# Side-chain substitutions in an antibody Fv designed against ribosomal protein bS18

The target is the bacterial small ribosomal subunit protein bS18.

Target sequence: MDTVRIADNRTRGRRKCYFCQNPAIKITYKDPLRLKRYLTPRGKIVSRFKTRVCSRHQKLLTTAIKKARILAILPFVNREL

Starting Fv, with heavy chain (HC) and light chain (LC) each numbered sequentially: VH: QVQLQQSDAELVKPGASVKISCKASGYTYTNYVIHWVKQKPEQGLEWIGYIIPSNGETKYNEKFKGKATLTADKSSSTAYMQLNSLTSEDSAVYFCKMNPKTYWGQGTTLTVSS VL: DIVMTQSQKFMSTSLGNRVSVTCKASQNVSYAVAWFQQKPGQSPKTLIYSVTKRKSGVPDRFTGSGSGTDFTLTINNVQSEDLAEYFCQQYLDEPETFGGGTKLEIK

Backbone model:
Amino acid sequence: MDTVRIADNRTRGRRKCYFCQNPAIKITYKDPLRLKRYLTPRGKIVSRFKTRVCSRHQKLLTTAIKKARILAILPFVNREL
Amino acid sequence: QVQLQQSDAELVKPGASVKISCKASGYTYTNYVIHWVKQKPEQGLEWIGYIIPSNGETKYNEKFKGKATLTADKSSSTAYMQLNSLTSEDSAVYFCKMNPKTYWGQGTTLTVSS
Amino acid sequence: DIVMTQSQKFMSTSLGNRVSVTCKASQNVSYAVAWFQQKPGQSPKTLIYSVTKRKSGVPDRFTGSGSGTDFTLTINNVQSEDLAEYFCQQYLDEPETFGGGTKLEIK
């Protein structure tokens, strides 16, 4: 039995990506609270299909998250420093 | 297990340059950053900048641009800080520090004397 | 630059007491605040990161708290080996900056 609900993406001329709809919002390693929204509880980067973020913005998120981790602003996979 | 070993203390003349090393060992991460921090006697800590050895990316405190140059040799797991045009104001203990695992080197004392 | 201010440069206490070292940031630094202990002639030692998280091997009598711009390191049941200088640091924005330090004396 399928217990997962996948919403259909409808095209009304424009994209459904949150960042495409909000271009003034910058994806930066200096905003850990925003980046944290795109991590699982264990700290893994969430698939773009679950967050509905386009591939361009997903790449920017991944880059920002990786930098935040090496600067210790975000943890790797909820591991203790 | 993780150890940051810095080069020995230096006594140098004004106007000279010095290159301080920071060798990482006992380390299991493939991606990390090395920060450099200055501490003068009876004073606080000043952040100089960082280098990401895997890609050579650096960031500098504006106060140290032109004074400090950060490099790394990935094959030897060693980061370097070169200090140029030394003056007595550069006399300090210099630390390297690793992130995300927070480890500090033992410090390198630099004395610039006429 | 983000200024980290430790208003008390010196603190004196007795063994077993509770002391609190404070640190104020000039702007919001999210959770990117650390506390260091430094004994004379030694390199700094990390006690607390992410405001409240104790680094492995640090006794549980060290606790961190705070939010926004106001942060506190609390040392419960002060021991003789706690004679040291304590620094806060923000590492959210470059240049990373440290507080001026608080020297703890044990009388």

Every structure and effect described here is computed, and none rests on a binding measurement.

## 1. HC Y29N, HC Y32M and LC R54H

In the starting design, HC Y29 of CDR-H1 rests against target R79, HC Y32 grazes target I70, and LC R54 of CDR-L2 has no stable partner. With all three replaced, predicted binding is essentially unchanged, and the start remains the running best. None of the new residues engages the target consistently, which suggests that the original contacts contribute little.

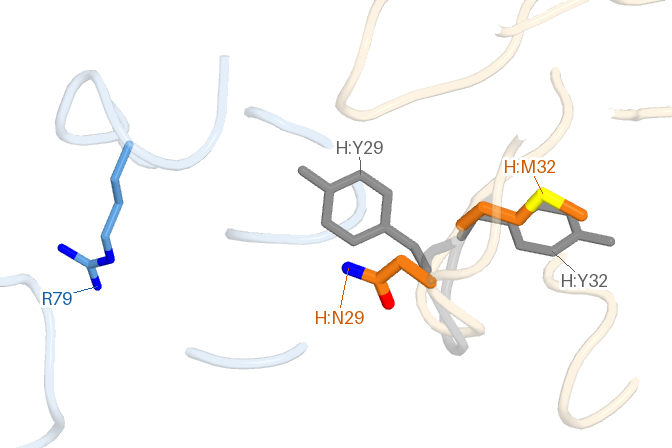
HC Y29N and HC Y32M with target R79, showing old side chains in gray, new ones in orange and target residues in blue. Here and below, any dashes link polar atoms that lie close in one sampled model; the text counts only contacts that most of the models share.

## 2. HC Y32R, HC V33E and HC Y50L

Beside HC Y32, HC V33 lies against I70 and L71 on a target helix. HC Y50, in CDR-H2, also touches L71 and hydrogen-bonds to target K67. Predicted affinity falls sharply, and no reliable complex emerges. Placing charges beside a hydrophobic patch and removing the tyrosine hydroxyl could both be costly, but their effects cannot be separated.

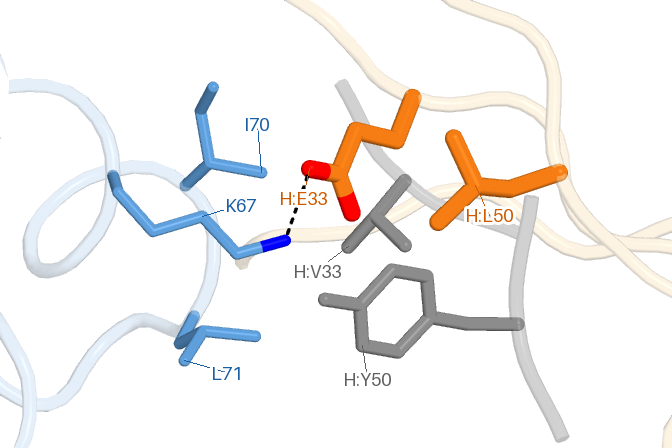
HC V33E and HC Y50L with target K67, I70 and L71.

## 3. HC Y29W

This variant places a larger aromatic ring at the position that meets target R79. Predicted affinity stays about the same, and the substitution is not kept. Tryptophan finds no lasting contact, and a hydrogen bond from LC Y49 to the backbone of target L81 disappears, as it also does in variant 1. Both interactions appear dispensable.

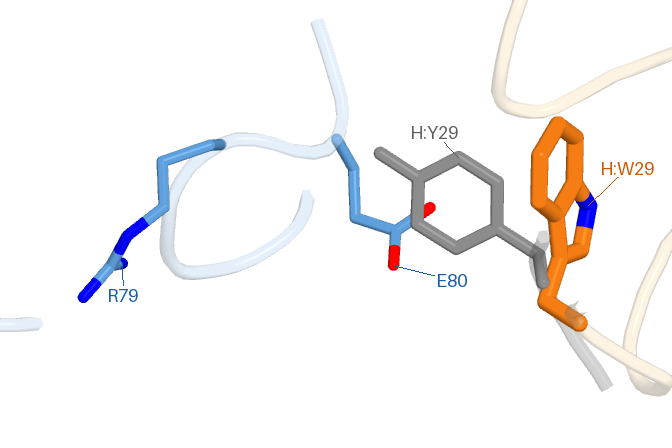
HC Y29W with target R79 and E80.

## 4. LC A32V

LC A32, in CDR-L1, makes no steady contact with the target. Valine here is predicted to improve binding, and the variant becomes the running best. The new side chain reaches I73 in a target loop, while in CDR-H3, HC P100 gains contact with target A72 and HC K101 with target L81. The added methyl groups probably fill a hydrophobic gap that alanine leaves open.

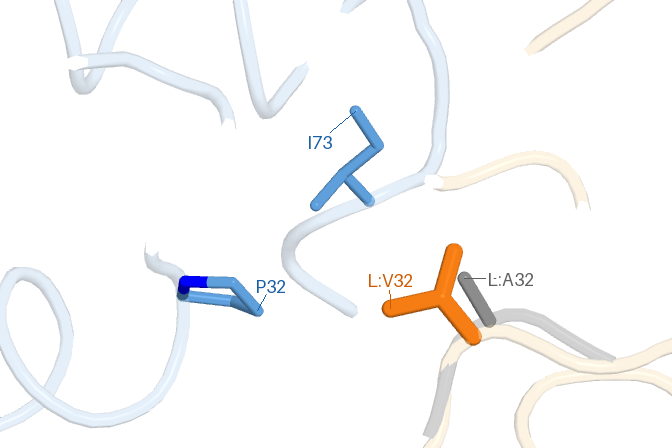
LC A32V with target P32 and I73.

## 5. LC Y49F, LC S56W and LC L92P

In the running best, framework residue LC Y49 touches target L81, and LC S56 of CDR-L2 meets target E80, hydrogen-bonding through its backbone. LC L92, in CDR-L3, covers target K30 and P32. The combination brings a large predicted loss, with no dependable binding geometry. Proline may distort CDR-L3 or tryptophan may crowd E80, although no substitution is tested alone.

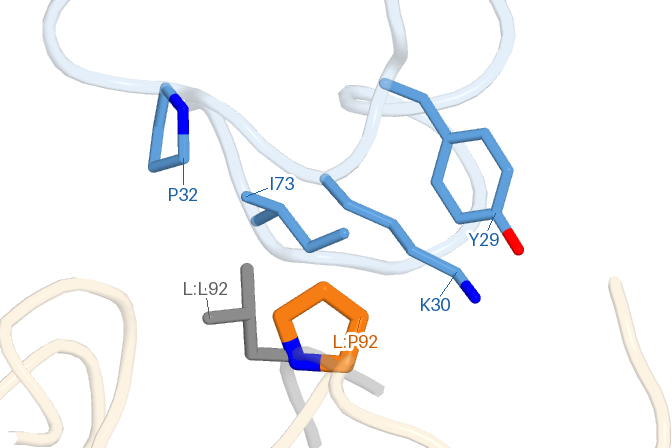
LC L92P with target Y29, K30, P32 and I73.

## 6. HC V33F

Phenylalanine replaces the CDR-H1 valine, which in the running best contacts target L71. Predicted affinity is far lower, and the Fv cannot be placed with confidence. Since the side chain remains hydrophobic, the likely problem is a ring too bulky for the space against the helix.

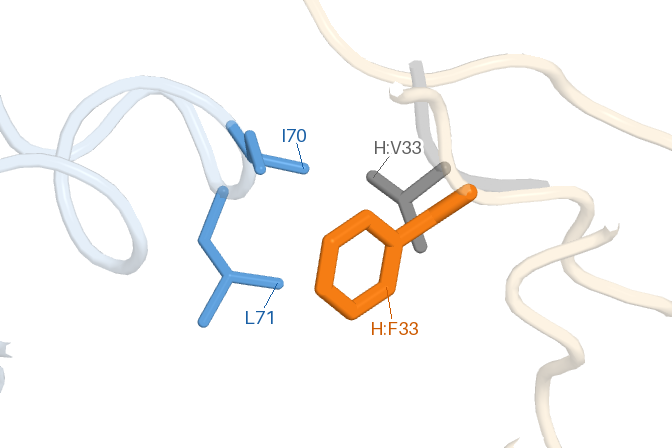
HC V33F with target I70 and L71.

## 7. HC V33M

The same valine beside target L71 becomes methionine, which is longer, unbranched and flexible. Predicted binding is greatly reduced, again without a trustworthy complex. Flexibility apparently does not compensate for extra length at this site.

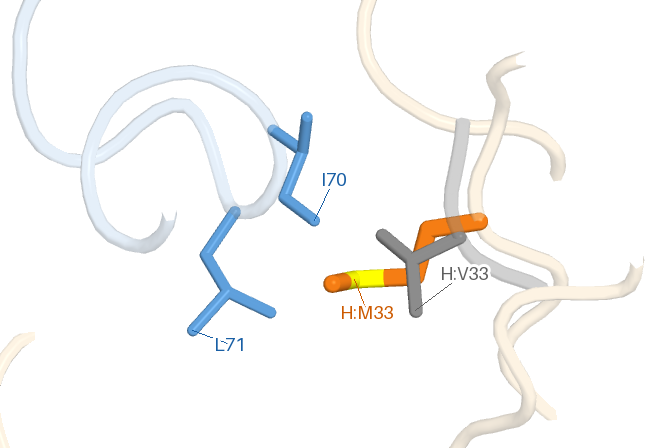
HC V33M laid onto the earlier design's pose, with target I70 and L71.

## 8. HC P100G, LC S56W and LC Y91K

HC P100 sits against target I70 and A72, LC S56 against target E80, and LC Y91 of CDR-L3 against target A72 and I73. Together these substitutions are predicted to impair binding severely, leaving the complex ill defined. Glycine may loosen CDR-H3, and lysine brings charge to a nonpolar surface. LC S56W, shared with variant 5, could also contribute.

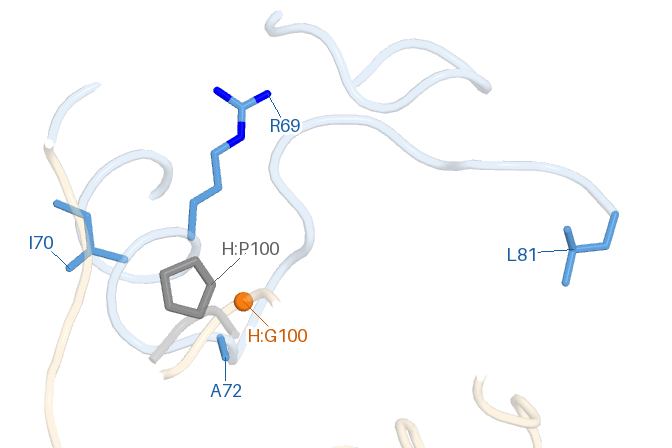
HC P100G with target R69, I70, A72 and L81.

## 9. HC I52V, LC V32Y and LC R54K

HC I52 of CDR-H2 touches target I70 and LC V32 touches target I73, while LC R54 has no regular contact. Predicted affinity falls steeply, and no convincing arrangement is found. Two substitutions are conservative, so tyrosine overfilling the space beside I73 is a plausible cause, though an unproven one.

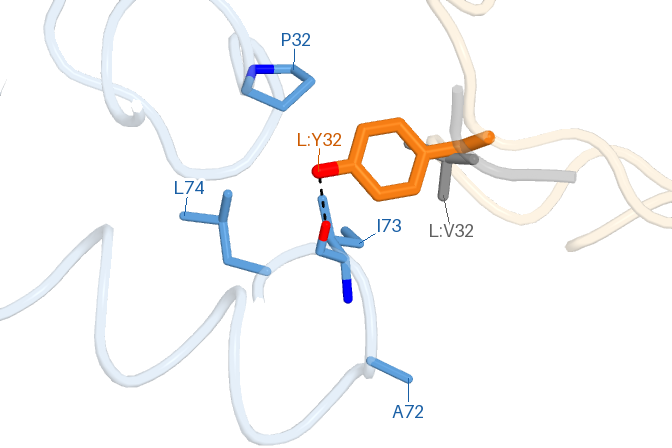
LC V32Y with target P32, A72, I73 and L74.

## 10. LC Y91E

Glutamate alone replaces the tyrosine lying across target A72 and I73. The result is a large predicted loss and an uncertain binding mode. Although the target is rich in basic residues, this patch is nonpolar, and a carboxylate would probably shed water here without finding a compensating partner.

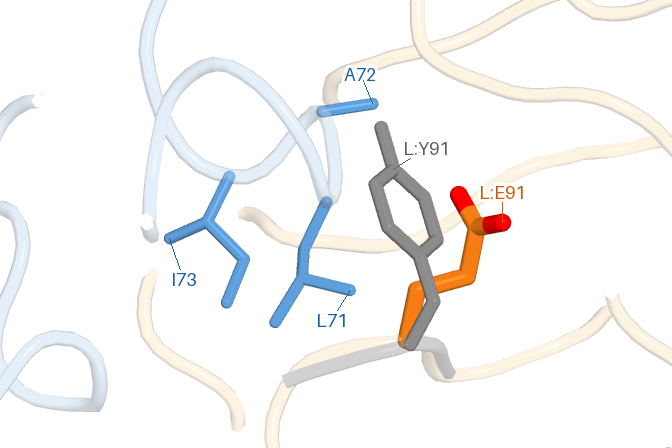
LC Y91E with target L71, A72 and I73.

## 11. HC V33L

Leucine adds one carbon to the valine that contacts target L71. Predicted affinity is lower, though less drastically than with phenylalanine or methionine. Leucine touches both I70 and L71, and HC N99 gains a hydrogen bond to the L71 backbone, but HC N99 and HC P100 both lose target A72. Even modest extra bulk seems to disturb the seating of CDR-H3.

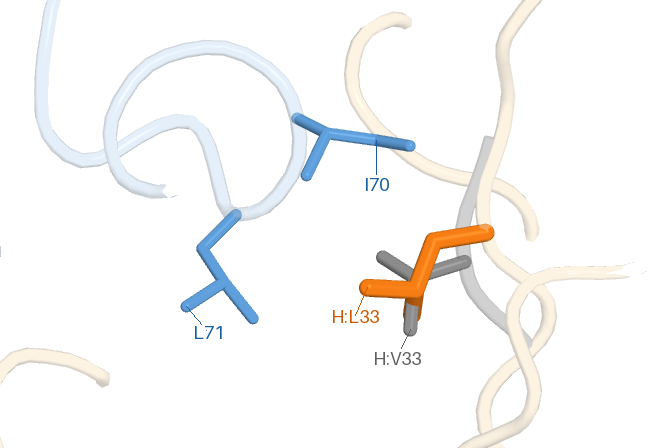
HC V33L with target I70 and L71.

## 12. LC K53T

LC K53 lies in CDR-L2 and has no persistent target contact. Predicted affinity rises with threonine, which joins LC V32 in the new running best. Threonine makes no stable contact either, and HC K101 loses target L81, so the contacts do not explain the gain. Removing a positive charge may ease repulsion from the basic target.

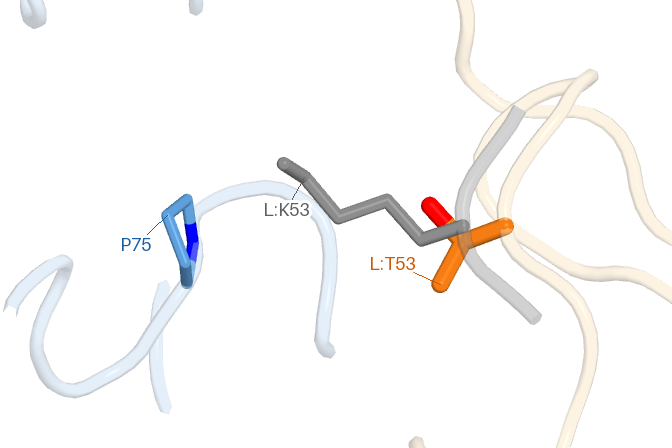
LC K53T with target P75.

## 13. LC Y31F

In the running best, LC Y31 of CDR-L1 lies along P32, L33 and K36 of a target helix and hydrogen-bonds to the backbone of target I73. Removing its hydroxyl is predicted to impair binding. Phenylalanine preserves the helix contacts but cannot make the hydrogen bond, which points to that bond as the useful feature lost.

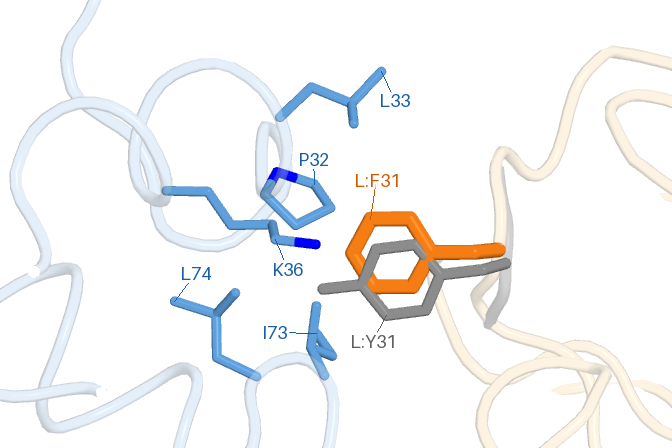
LC Y31F with target P32, L33, K36, I73 and L74.

## 14. LC Y91D

Aspartate takes the place of the CDR-L3 tyrosine, which now contacts target A72. Predicted binding is much reduced, with no credible complex. As with glutamate, the probable cost is the exchange of a broad aromatic surface for a charge against a hydrophobic loop.

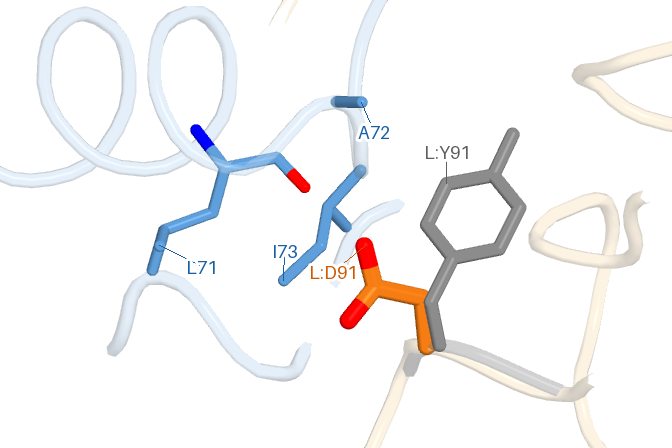
LC Y91D with target L71, A72 and I73.

## 15. LC V32I

Isoleucine extends the valine touching target I73 by one carbon. Predicted affinity falls, so valine stays. Isoleucine reaches target P32 as well as I73, and LC Y91 gains contact with I73, but LC Y31 loses its hydrogen bond to the I73 backbone. In agreement with variant 13, that bond seems to be worth more than the added packing.

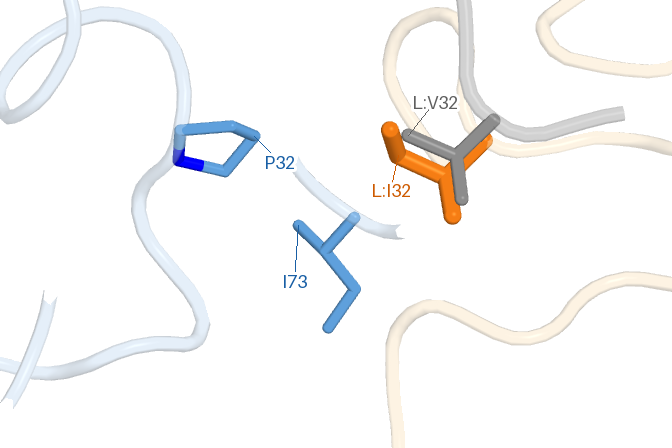
LC V32I with target P32 and I73.

## 16. HC V33P, HC Y50D and LC L92P

HC V33 contacts target I70 and L71, HC Y50 contacts L71, and LC L92 spans target K30, P32 and I73. Predicted affinity is far lower, and the model offers no secure placement. The prolines could distort their loops, while aspartate removes the ring beside L71. The share of each is unknown.

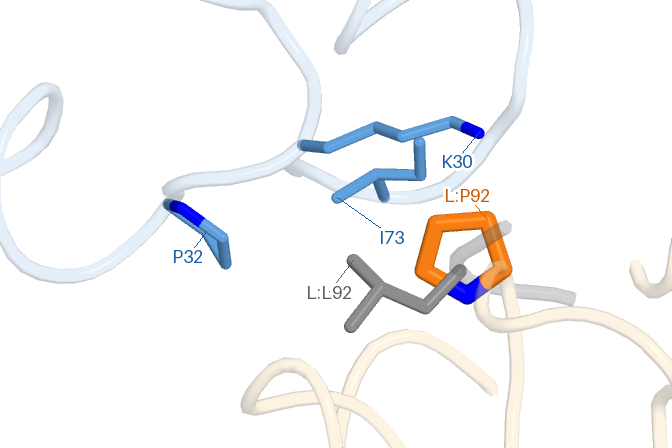
LC L92P with target K30, P32 and I73.

## 17. HC N99W, LC S30R and LC V32M

HC N99 of CDR-H3 rests on target A72, LC S30 of CDR-L1 brushes target P32 and L33, and LC V32 meets target I73. Enlarging all three gives a large predicted loss and no well-defined complex. Crowding is a reasonable explanation, and arginine also adds positive charge near a basic target, but no single cause can be assigned.

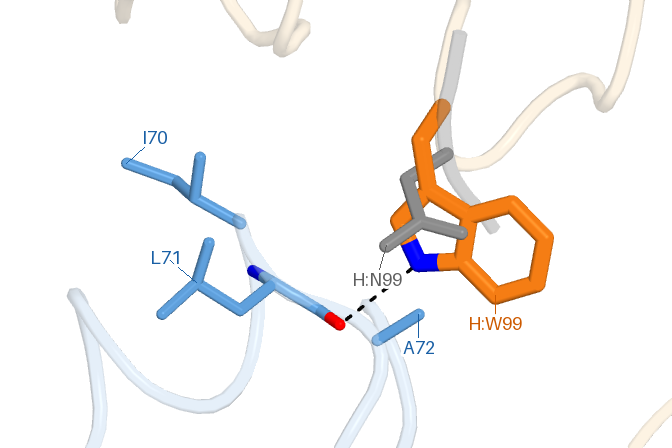
HC N99W with target I70, L71 and A72.

## 18. HC N99T, HC T102L and LC V51A

HC N99 contacts target A72, whereas HC T102 in CDR-H3 and LC V51 in CDR-L2 have no steady partners. Predicted binding is improved, and all three substitutions enter the running best. HC T99 hydrogen-bonds to the backbone of target I70 and touches L71, HC L102 just reaches A72, and LC A51 remains without a partner. HC P100 also gains contact with I70, while LC Y91 meets I73 and hydrogen-bonds to the A72 backbone. A closer fit along this stretch probably underlies the gain, which belongs to the three substitutions jointly.

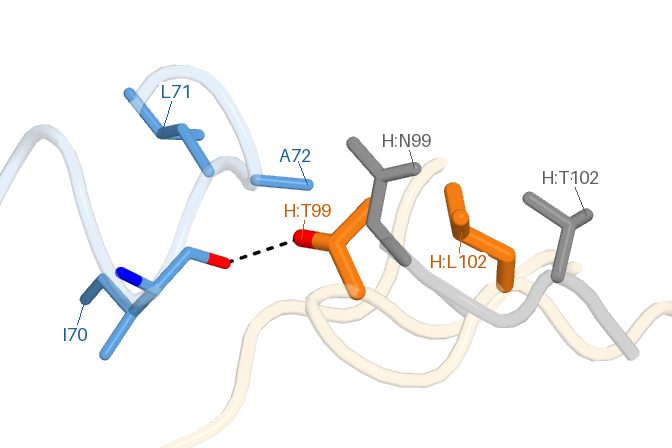
HC N99T and HC T102L with target I70, L71 and A72.

## What bS18 asks of a binder

Variant 18 is the best design overall, carrying HC N99T, HC T102L, LC A32V, LC V51A and LC K53T. Its predicted affinity is far higher than that of the start, although confidence in the modelled interface is only moderate.

Final sequences: VH: QVQLQQSDAELVKPGASVKISCKASGYTYTNYVIHWVKQKPEQGLEWIGYIIPSNGETKYNEKFKGKATLTADKSSSTAYMQLNSLTSEDSAVYFCKMTPKLYWGQGTTLTVSS VL: DIVMTQSQKFMSTSLGNRVSVTCKASQNVSYVVAWFQQKPGQSPKTLIYSATTRKSGVPDRFTGSGSGTDFTLTINNVQSEDLAEYFCQQYLDEPETFGGGTKLEIK

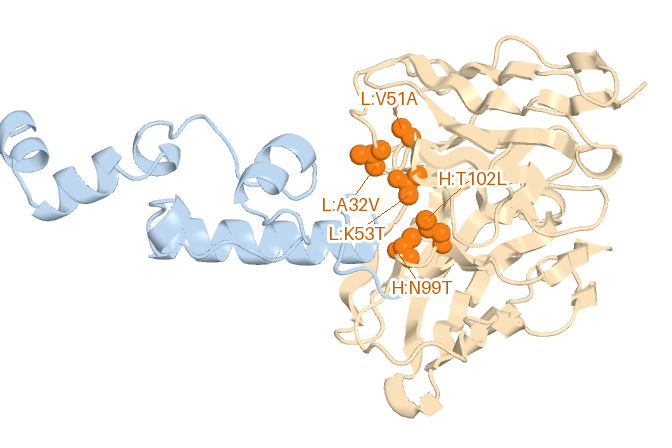
The final complex, with the target in pale blue, the binder in pale orange and side chains that differ from the start as orange spheres.

The modelled interface centres on target I70 to I73, a hydrophobic stretch where a helix runs into a loop. Here the predictions favor compact side chains: valine at HC 33 against I70 and L71, and valine at LC 32 against I73. HC Y50, HC I52, HC P100 and the ring of LC Y91 complete the cover, with HC P100 and HC K101 also reaching target F76.

The same stretch offers its backbone for hydrogen bonds. The best design uses HC T99 at I70, LC Y91 at A72 and LC Y31 at I73, and the last of these bonds has the most direct support. Around this core, LC Y31 and LC L92 meet the helix containing target P32. HC E57 forms a salt bridge with target K67, as LC D93 and LC E94 do with target K30, although these acidic residues are never varied. The predictions also favor threonine over lysine at LC 53 and tolerate change at HC 29.

The changes to avoid, according to the predictions, are side chains larger than valine at HC 33 or LC 32, acidic residues at LC 91, and removal of the LC Y31 hydroxyl. Proline at LC 92 and tryptophan at LC 56 are suspect, but appear only in combinations.